# Side-chain replacements in a nanobody designed against a SEC-C domain-containing protein

The target was the SEC-C domain-containing protein from Eubacteriales.

Target sequence: MNNFVDSIVEVDMSYFADWNKEIEQVTANGQSNQFVKDYYRLEQQAYDRILKSYPDVQLSGKFTDIQDKLGFAGESAIFLGFLEGINPCLTSELDLDSLGDDSVLDLQIDFAKLLYNMYDAKANWLYDLDSWQNVFSDAEHKEIAKKFRTDHIAVSNKIGRNDPCPCGSGKKYKACCGKN

Starting nanobody, numbered sequentially along the chain: QVQLVETGGGLVQPGGSLRLSCTASGFDLSDFSLRWVRQAPGKGLEWLSGINPVNDSITYADSVKGRFTISRDNAKNTLYLQMNSLQPDDTAVYFCAADPFPGFGKPQSLGSMDYWGQGTQVTVSS

Modelled complex:
Amino acid sequence: MNNFVDSIVEVDMSYFADWNKEIEQVTANGQSNQFVKDYYRLEQQAYDRILKSYPDVQLSGKFTDIQDKLGFAGESAIFLGFLEGINPCLTSELDLDSLGDDSVLDLQIDFAKLLYNMYDAKANWLYDLDSWQNVFSDAEHKEIAKKFRTDHIAVSNKIGRNDPCPCGSGKKYKACCGKN
Amino acid sequence: QVQLVETGGGLVQPGGSLRLSCTASGFDLSDFSLRWVRQAPGKGLEWLSGINPVNDSITYADSVKGRFTISRDNAKNTLYLQMNSLQPDDTAVYFCAADPFPGFGKPQSLGSMDYWGQGTQVTVSS
Repeated sequence: MNNFVDSIVEVDMSYFADWNKEIEQVTANGQSNQFVKDYYRLEQQAYDRILKSYPDVQLSGKFTDIQDKLGFAGESAIFLGFLEGINPCLTSELDLDSLGDDSVLDLQIDFAKLLYNMYDAKANWLYDLDSWQNVFSDAEHKEIAKKFRTDHIAVSNKIGRNDPCPCGSGKKYKACCGKN
Repeated sequence: QVQLVETGGGLVQPGGSLRLSCTASGFDLSDFSLRWVRQAPGKGLEWLSGINPVNDSITYADSVKGRFTISRDNAKNTLYLQMNSLQPDDTAVYFCAADPFPGFGKPQSLGSMDYWGQGTQVTVSS
């Protein structure tokens, strides 16, 4: 949504900017939102398709062809949301704000990192997909889960800047007791 | 205006039980990733349990599995944490949090999107 109603000139926005606008509207509204439900459904469907195609994962080609293959036809903003989520797990990260219909994608996925990041995100609707069995044995899957748990034991003893302040003020640590 | 309010904390003897409540206003909990976290004195946050909006999937940290139960009452817009077999190491401030875009699809550009309560103190002491 364009927020510059006084402007004579509308600015064309990238699909990634469209995605960010939609997310801002959801968080500002604070209400149940079909957009959020559609995102989760399409996200889960896309990962399931990718995992089912393993080891013959073919995600190189025209932006619109990859978009359609993964089930995001007509949903370019949501597709950019999906790309943002997987981007840290790609061997070559995308410049999300530059992507449009004329772009060429080559999505080469580090599946061990993908699974690890799904645990980090608490995304059990993704890391529990049955189709993971095409990629990892049960033992390999459990080893990645164990690595995540072990790494996060070491981190849980630190107060993060965006955590609630331990003084009970309701403010973030960086804006309260962590302030310099 | 969006708000989360935790209640139900207090002093309890080892082995005792408490039920925490987290009531939301200004948004519908059923569409959010919901979680309980705690912060022991001088320590960082420890995630305990969560309900995700996809099929209401529930997860627990190993440290509380079998002792704590998360649940939600959509009609009251309230999240619960039933805590049994409490031990002195469970002493902490307990927070509820709600996240409209939990986990893997979370937009990095939105920063701190989480809604947090102010917390409720739980003290386990003889």

All structures and outcomes described here were predicted computationally, and none was measured experimentally.

## 1. Threonine in place of Asn52

On a quick pass, threonine in place of Asn52 seemed to hurt predicted binding relative to the starting design, which remained the reference. In the binder's CDR2 loop, the asparagine had hydrogen-bonded to target Asn124 and the Lys122 backbone while resting against Trp125. The variant could not be placed reliably; perhaps the shorter, branched threonine could not reach these partners.

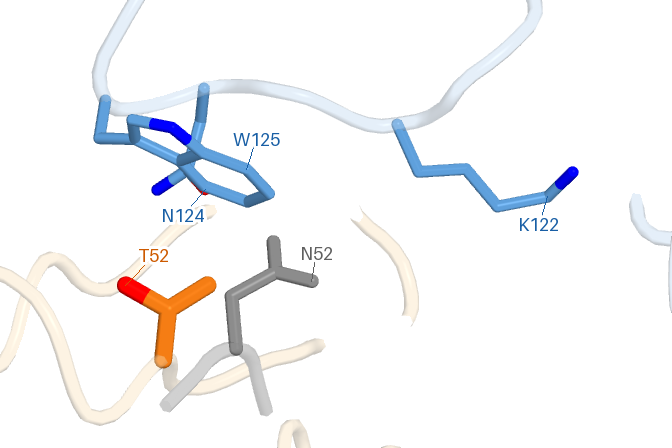
Threonine (orange) in place of Asn52 (gray), with target Lys122, Asn124 and Trp125 (blue). Throughout, dashed lines are the polar contacts of just the one model drawn; only those that persist from model to model count as bonds in the text.

## 2. Isoleucine in place of Gly105

A variant with isoleucine in place of Gly105 was built from the reference, and was predicted to be the weaker binder. This CDR3 glycine had made no consistent target contact, and the variant's position was uncertain. The loop may have needed glycine's small size or flexibility, and glycine was retained.

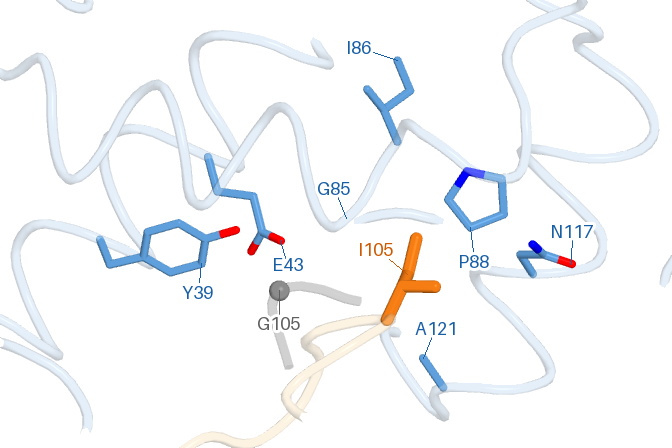
Isoleucine in place of Gly105, overlaid on the earlier pose, with target residues including Tyr39, Glu43 and Gly85.

## 3. Isoleucine in place of Phe104

With isoleucine in place of Phe104, computed affinity came out about even with the reference. The CDR3 phenylalanine had occupied a largely hydrophobic pocket formed by target Tyr47, Gly85, Leu114, Asn117, Met118 and Leu126. Isoleucine lost Leu114 and Leu126 but gained Ala121, apparently filling enough of the pocket. Binder Met113 also lost contact with target Ile23. Phenylalanine stayed.

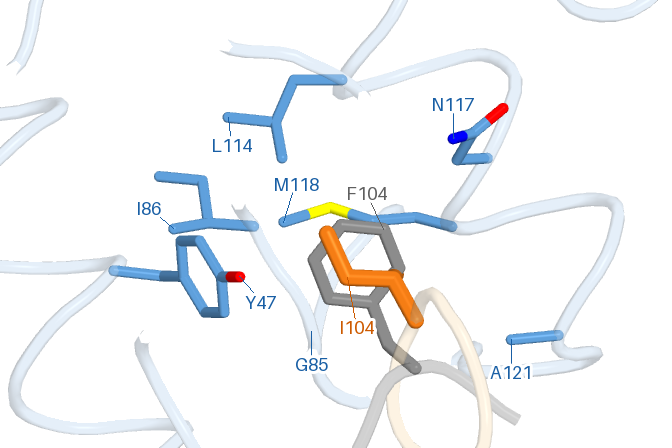
Isoleucine in place of Phe104, with target residues including Tyr47, Leu114 and Met118.

## 4. Alanine in place of Pro102

Alanine in place of Pro102 merited a look, because it improved predicted binding. The CDR3 proline had lain against target Tyr40, whereas alanine hydrogen-bonded to it through the backbone. Removing the proline ring frees a backbone amide and relaxes the chain, which may have permitted this bond. Although binder Phe101 lost contact with target Phe35, the variant became the reference.

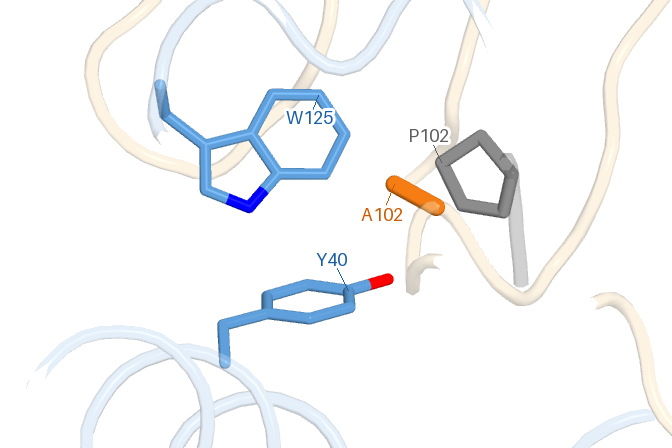
Alanine in place of Pro102, with target Tyr40 and Trp125.

## 5. Aspartate in place of Ser109

At first inspection, aspartate in place of Ser109 seemed neutral for modelled binding. The CDR3 serine had only grazed target Asn20, and aspartate found no lasting partner, suggesting that its charge lay outside the interface. The reference was unchanged.

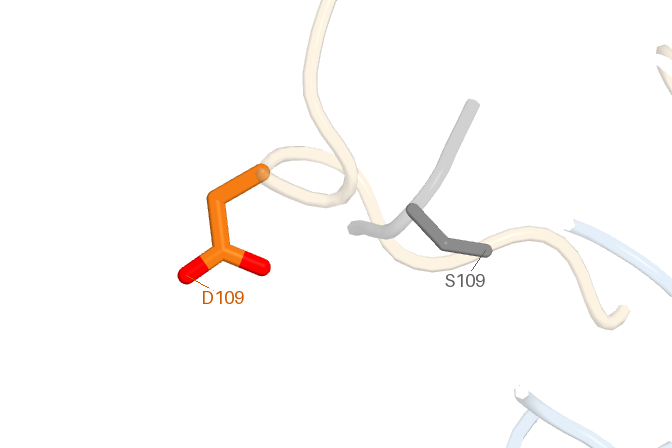
Aspartate in place of Ser109, with the old binder overlaid on the new pose and no target residue near enough to draw.

## 6. Tyrosine in place of Asp99

Built from the reference, the variant with tyrosine in place of Asp99 was predicted to bind far more weakly, and was dropped. The aspartate had no persistent target contact and the variant had no dependable pose, so contacts did not explain the loss. Asp99 may have supported the shape of CDR3 from within.

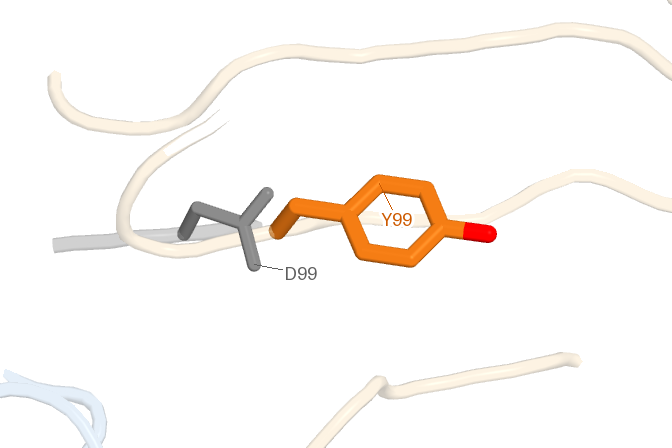
Tyrosine in place of Asp99, with no target residue near enough to draw.

## 7. Histidine in place of Asn52

The predicted affinity of the variant with histidine in place of Asn52 came out ahead of the reference. Histidine gave up the hydrogen bond to target Asn124 but lay against Tyr40 as well as Trp125, so a compact ring seemed to suit this aromatic patch.

Elsewhere, the backbone of binder Ile58 gained a hydrogen bond to target Asn124, and binder Lys106 reached target Trp19 and Asn20. Binder Tyr115 lost its bond to the backbone of target Thr27. Histidine was carried forward.

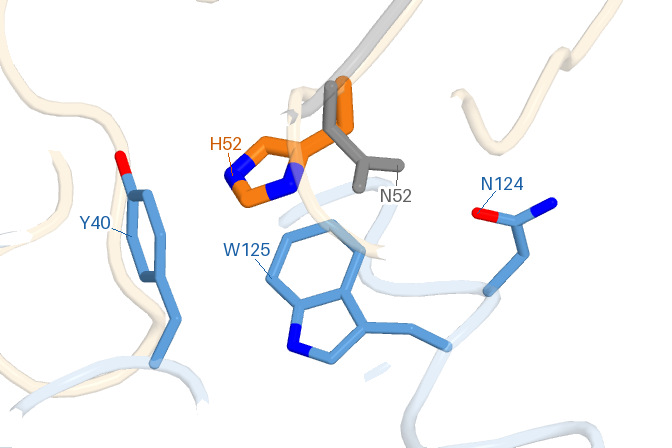
Histidine in place of Asn52, with target Tyr40, Asn124 and Trp125.

## 8. Isoleucine in place of Ala102

Isoleucine in place of Ala102 deserved attention, because it greatly impaired predicted binding. The backbone hydrogen bond to target Tyr40 survived, but binder Lys106 lost its packing against target Trp19 and Ile23. Branching close to the backbone may have distorted CDR3 further along. The reference kept alanine.

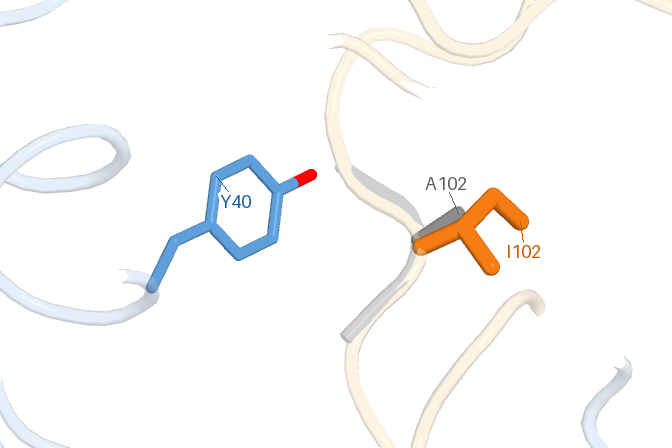
Isoleucine in place of Ala102, with target Tyr40.

## 9. Tyrosine in place of Ala102

On a quick pass, tyrosine in place of Ala102 seemed to help computed binding. It preserved the backbone bond to target Tyr40, packed against Ala121 and Trp125, and hydrogen-bonded to the Ala121 backbone. A flat ring tipped with a hydroxyl plausibly bridged a gap that alanine and isoleucine could not.

Binder Pro100 also gained contact with target Gly30 and Gln31 and a backbone bond to Ser32, while binder Phe104 lost a backbone bond to target Glu43. This variant became the reference.

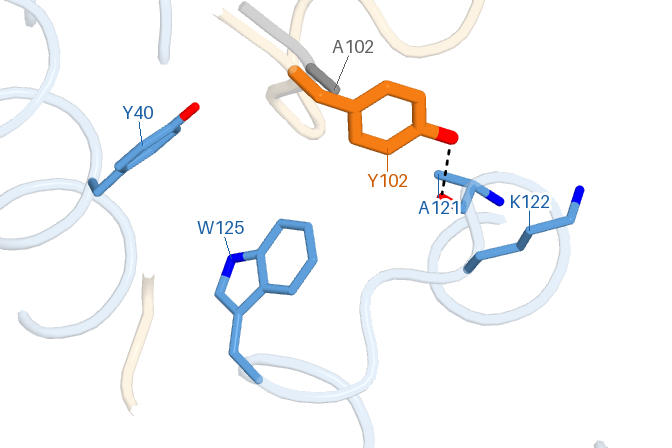
Tyrosine in place of Ala102, with target Tyr40, Ala121, Lys122 and Trp125.

## 10. Methionine in place of Phe104

The variant with methionine in place of Phe104, built from the reference, was the weaker binder in the model. Methionine kept target Asn117, Met118 and Leu126 and gained packing and a backbone bond with Glu43, but lost Tyr47, Gly85, Leu114 and Ala121. Binder Pro100 also lost its bond to target Ser32. The flexible chain probably filled the pocket less well, and was not adopted.

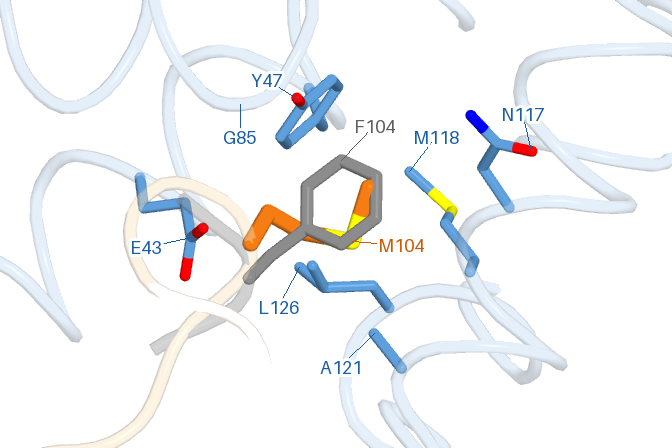
Methionine in place of Phe104, with target residues including Glu43, Tyr47 and Met118.

## 11. Valine in place of Phe104

With valine in place of Phe104, expected affinity came out far behind the reference. Valine touched only target Leu126, and the binder shifted. Its Pro100 lost packing against target Val26, Gly30 and Gln31, although its Asp31 and His52 gained interactions with target Ser32 and Tyr40, respectively. Isoleucine had been tolerated, albeit in an earlier reference, so valine was probably too small. Phenylalanine was kept.

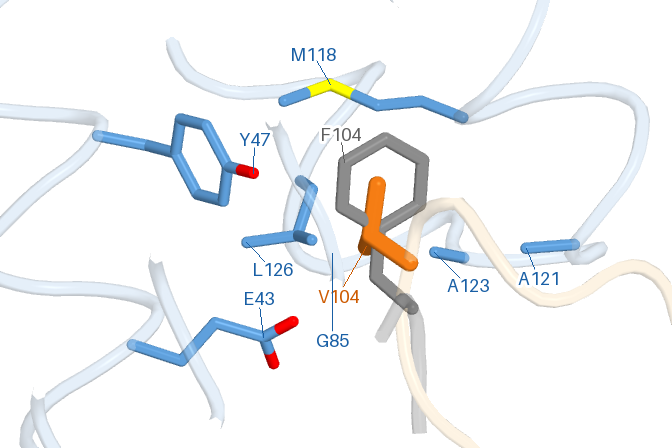
Valine in place of Phe104, with target residues including Tyr47, Met118 and Leu126.

## 12. Glutamate in place of Pro107

Glutamate in place of Pro107 was of interest, because it hardly moved predicted binding. The CDR3 proline had rested on target Ala121, whereas glutamate merely brushed Asn162. Binder Lys106 lost its bond to target Asn20 and its contact with Ile23, while binder Asp31 gained packing against target Lys37. These changes may have balanced or mattered little, and proline stayed.

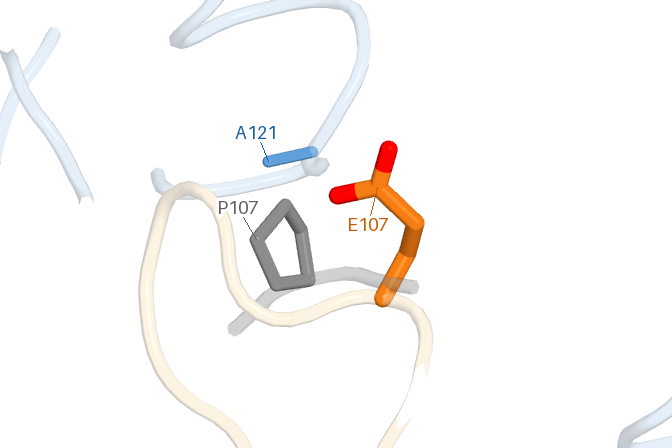
Glutamate in place of Pro107, with target Ala121.

## 13. Tryptophan in place of His52

At first inspection, tryptophan in place of His52 seemed to hurt modelled binding severely. Histidine had fitted against target Tyr40 and Trp125, but no trustworthy complex emerged with tryptophan. The double ring was presumably too bulky for this site, and histidine was retained.

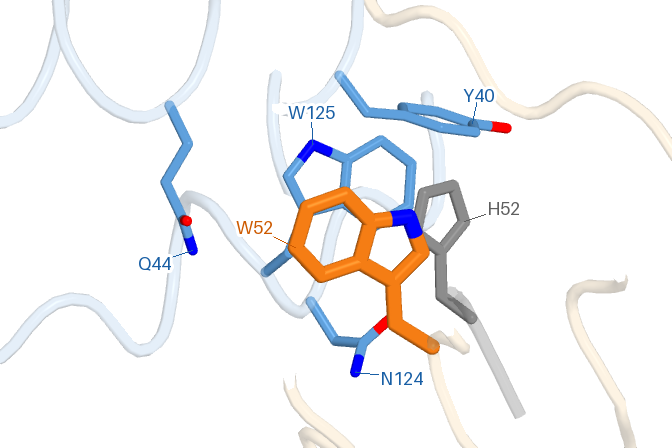
Tryptophan in place of His52, with target Tyr40, Gln44, Asn124 and Trp125.

## 14. Threonine in place of Ile58

A variant with threonine in place of Ile58 was built from the reference, and was predicted to be neither clearly stronger nor weaker. This CDR2 position bonded to target Asn124 through its backbone both before and after, which likely explained the tolerance. Binder Asp31 and Met113 gained interactions with target Lys37 and Thr27, respectively, while binder Phe32 lost target Gly30. The reference stood.

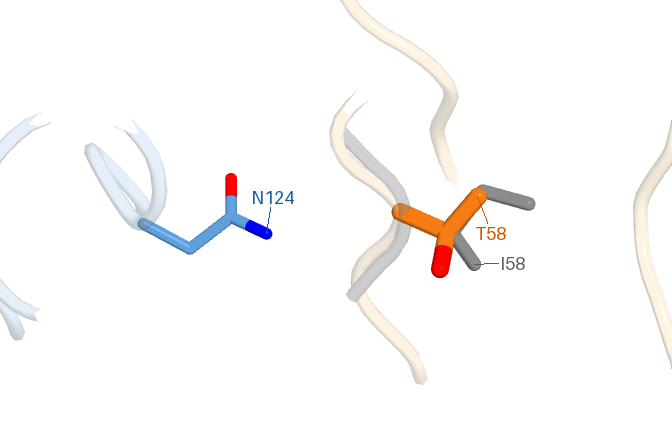
Threonine in place of Ile58, with target Asn124.

## 15. Glutamate in place of Ile58

With glutamate in place of Ile58, computed affinity came out roughly level with the reference. The binder shifted, but its backbone bond to target Asn124 persisted, again suggesting that the side chain mattered little. The replacement was not carried forward.

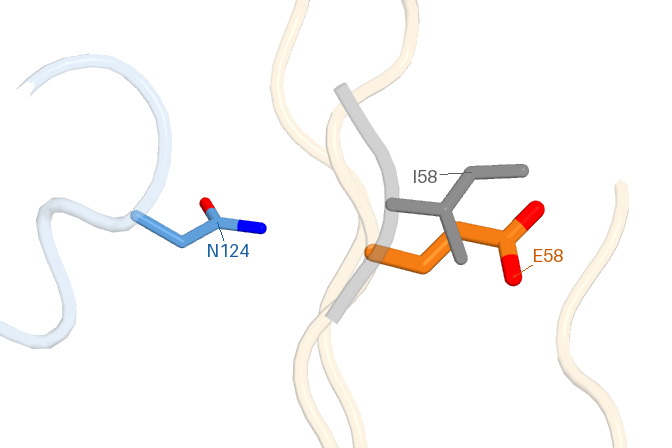
Glutamate in place of Ile58, with target Asn124.

## The final design and the target's preferences

The best design came from trial 9 and carried histidine in place of Asn52 and tyrosine in place of Pro102. It was predicted to bind far better than the start, with a confidently modelled interface.

Final sequence: QVQLVETGGGLVQPGGSLRLSCTASGFDLSDFSLRWVRQAPGKGLEWLSGIHPVNDSITYADSVKGRFTISRDNAKNTLYLQMNSLQPDDTAVYFCAADPFYGFGKPQSLGSMDYWGQGTQVTVSS

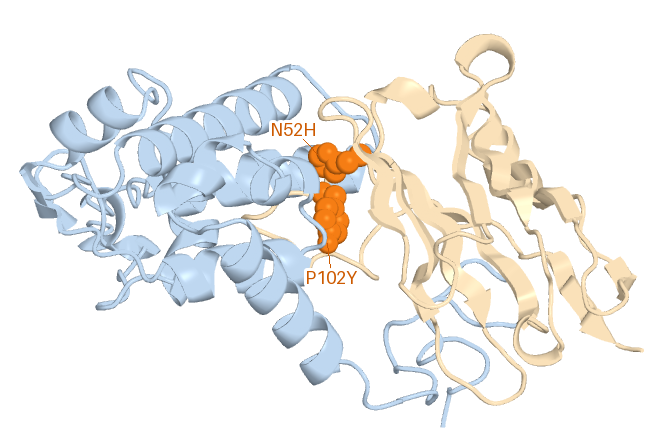
The final complex, with the target pale blue, the binder pale orange, and the side chains of binder His52 and Tyr102 as orange spheres.

CDR3 carried much of the modelled interface. Its Phe101 and Lys106 covered target Trp19 and Ile23, and its Phe104 filled the pocket around target Tyr47, Met118 and Leu126. Elsewhere, binder Asp31 and Asp62 formed salt bridges with target Lys37 and Arg149. Among these positions, only 104 was varied.

The predictions favored a bulky hydrophobic side chain at binder position 104, namely phenylalanine or, in the starting design, isoleucine. Around target Tyr40 and Trp125, they favored a compact histidine ring at 52 and the longer, hydrogen-bonding tyrosine at 102. Positions 58, 107 and 109 tolerated acidic residues without benefit. The predictions argued against threonine or tryptophan at 52, isoleucine at 102, methionine or valine at 104, and the bulkier residues tried in place of Asp99 and Gly105.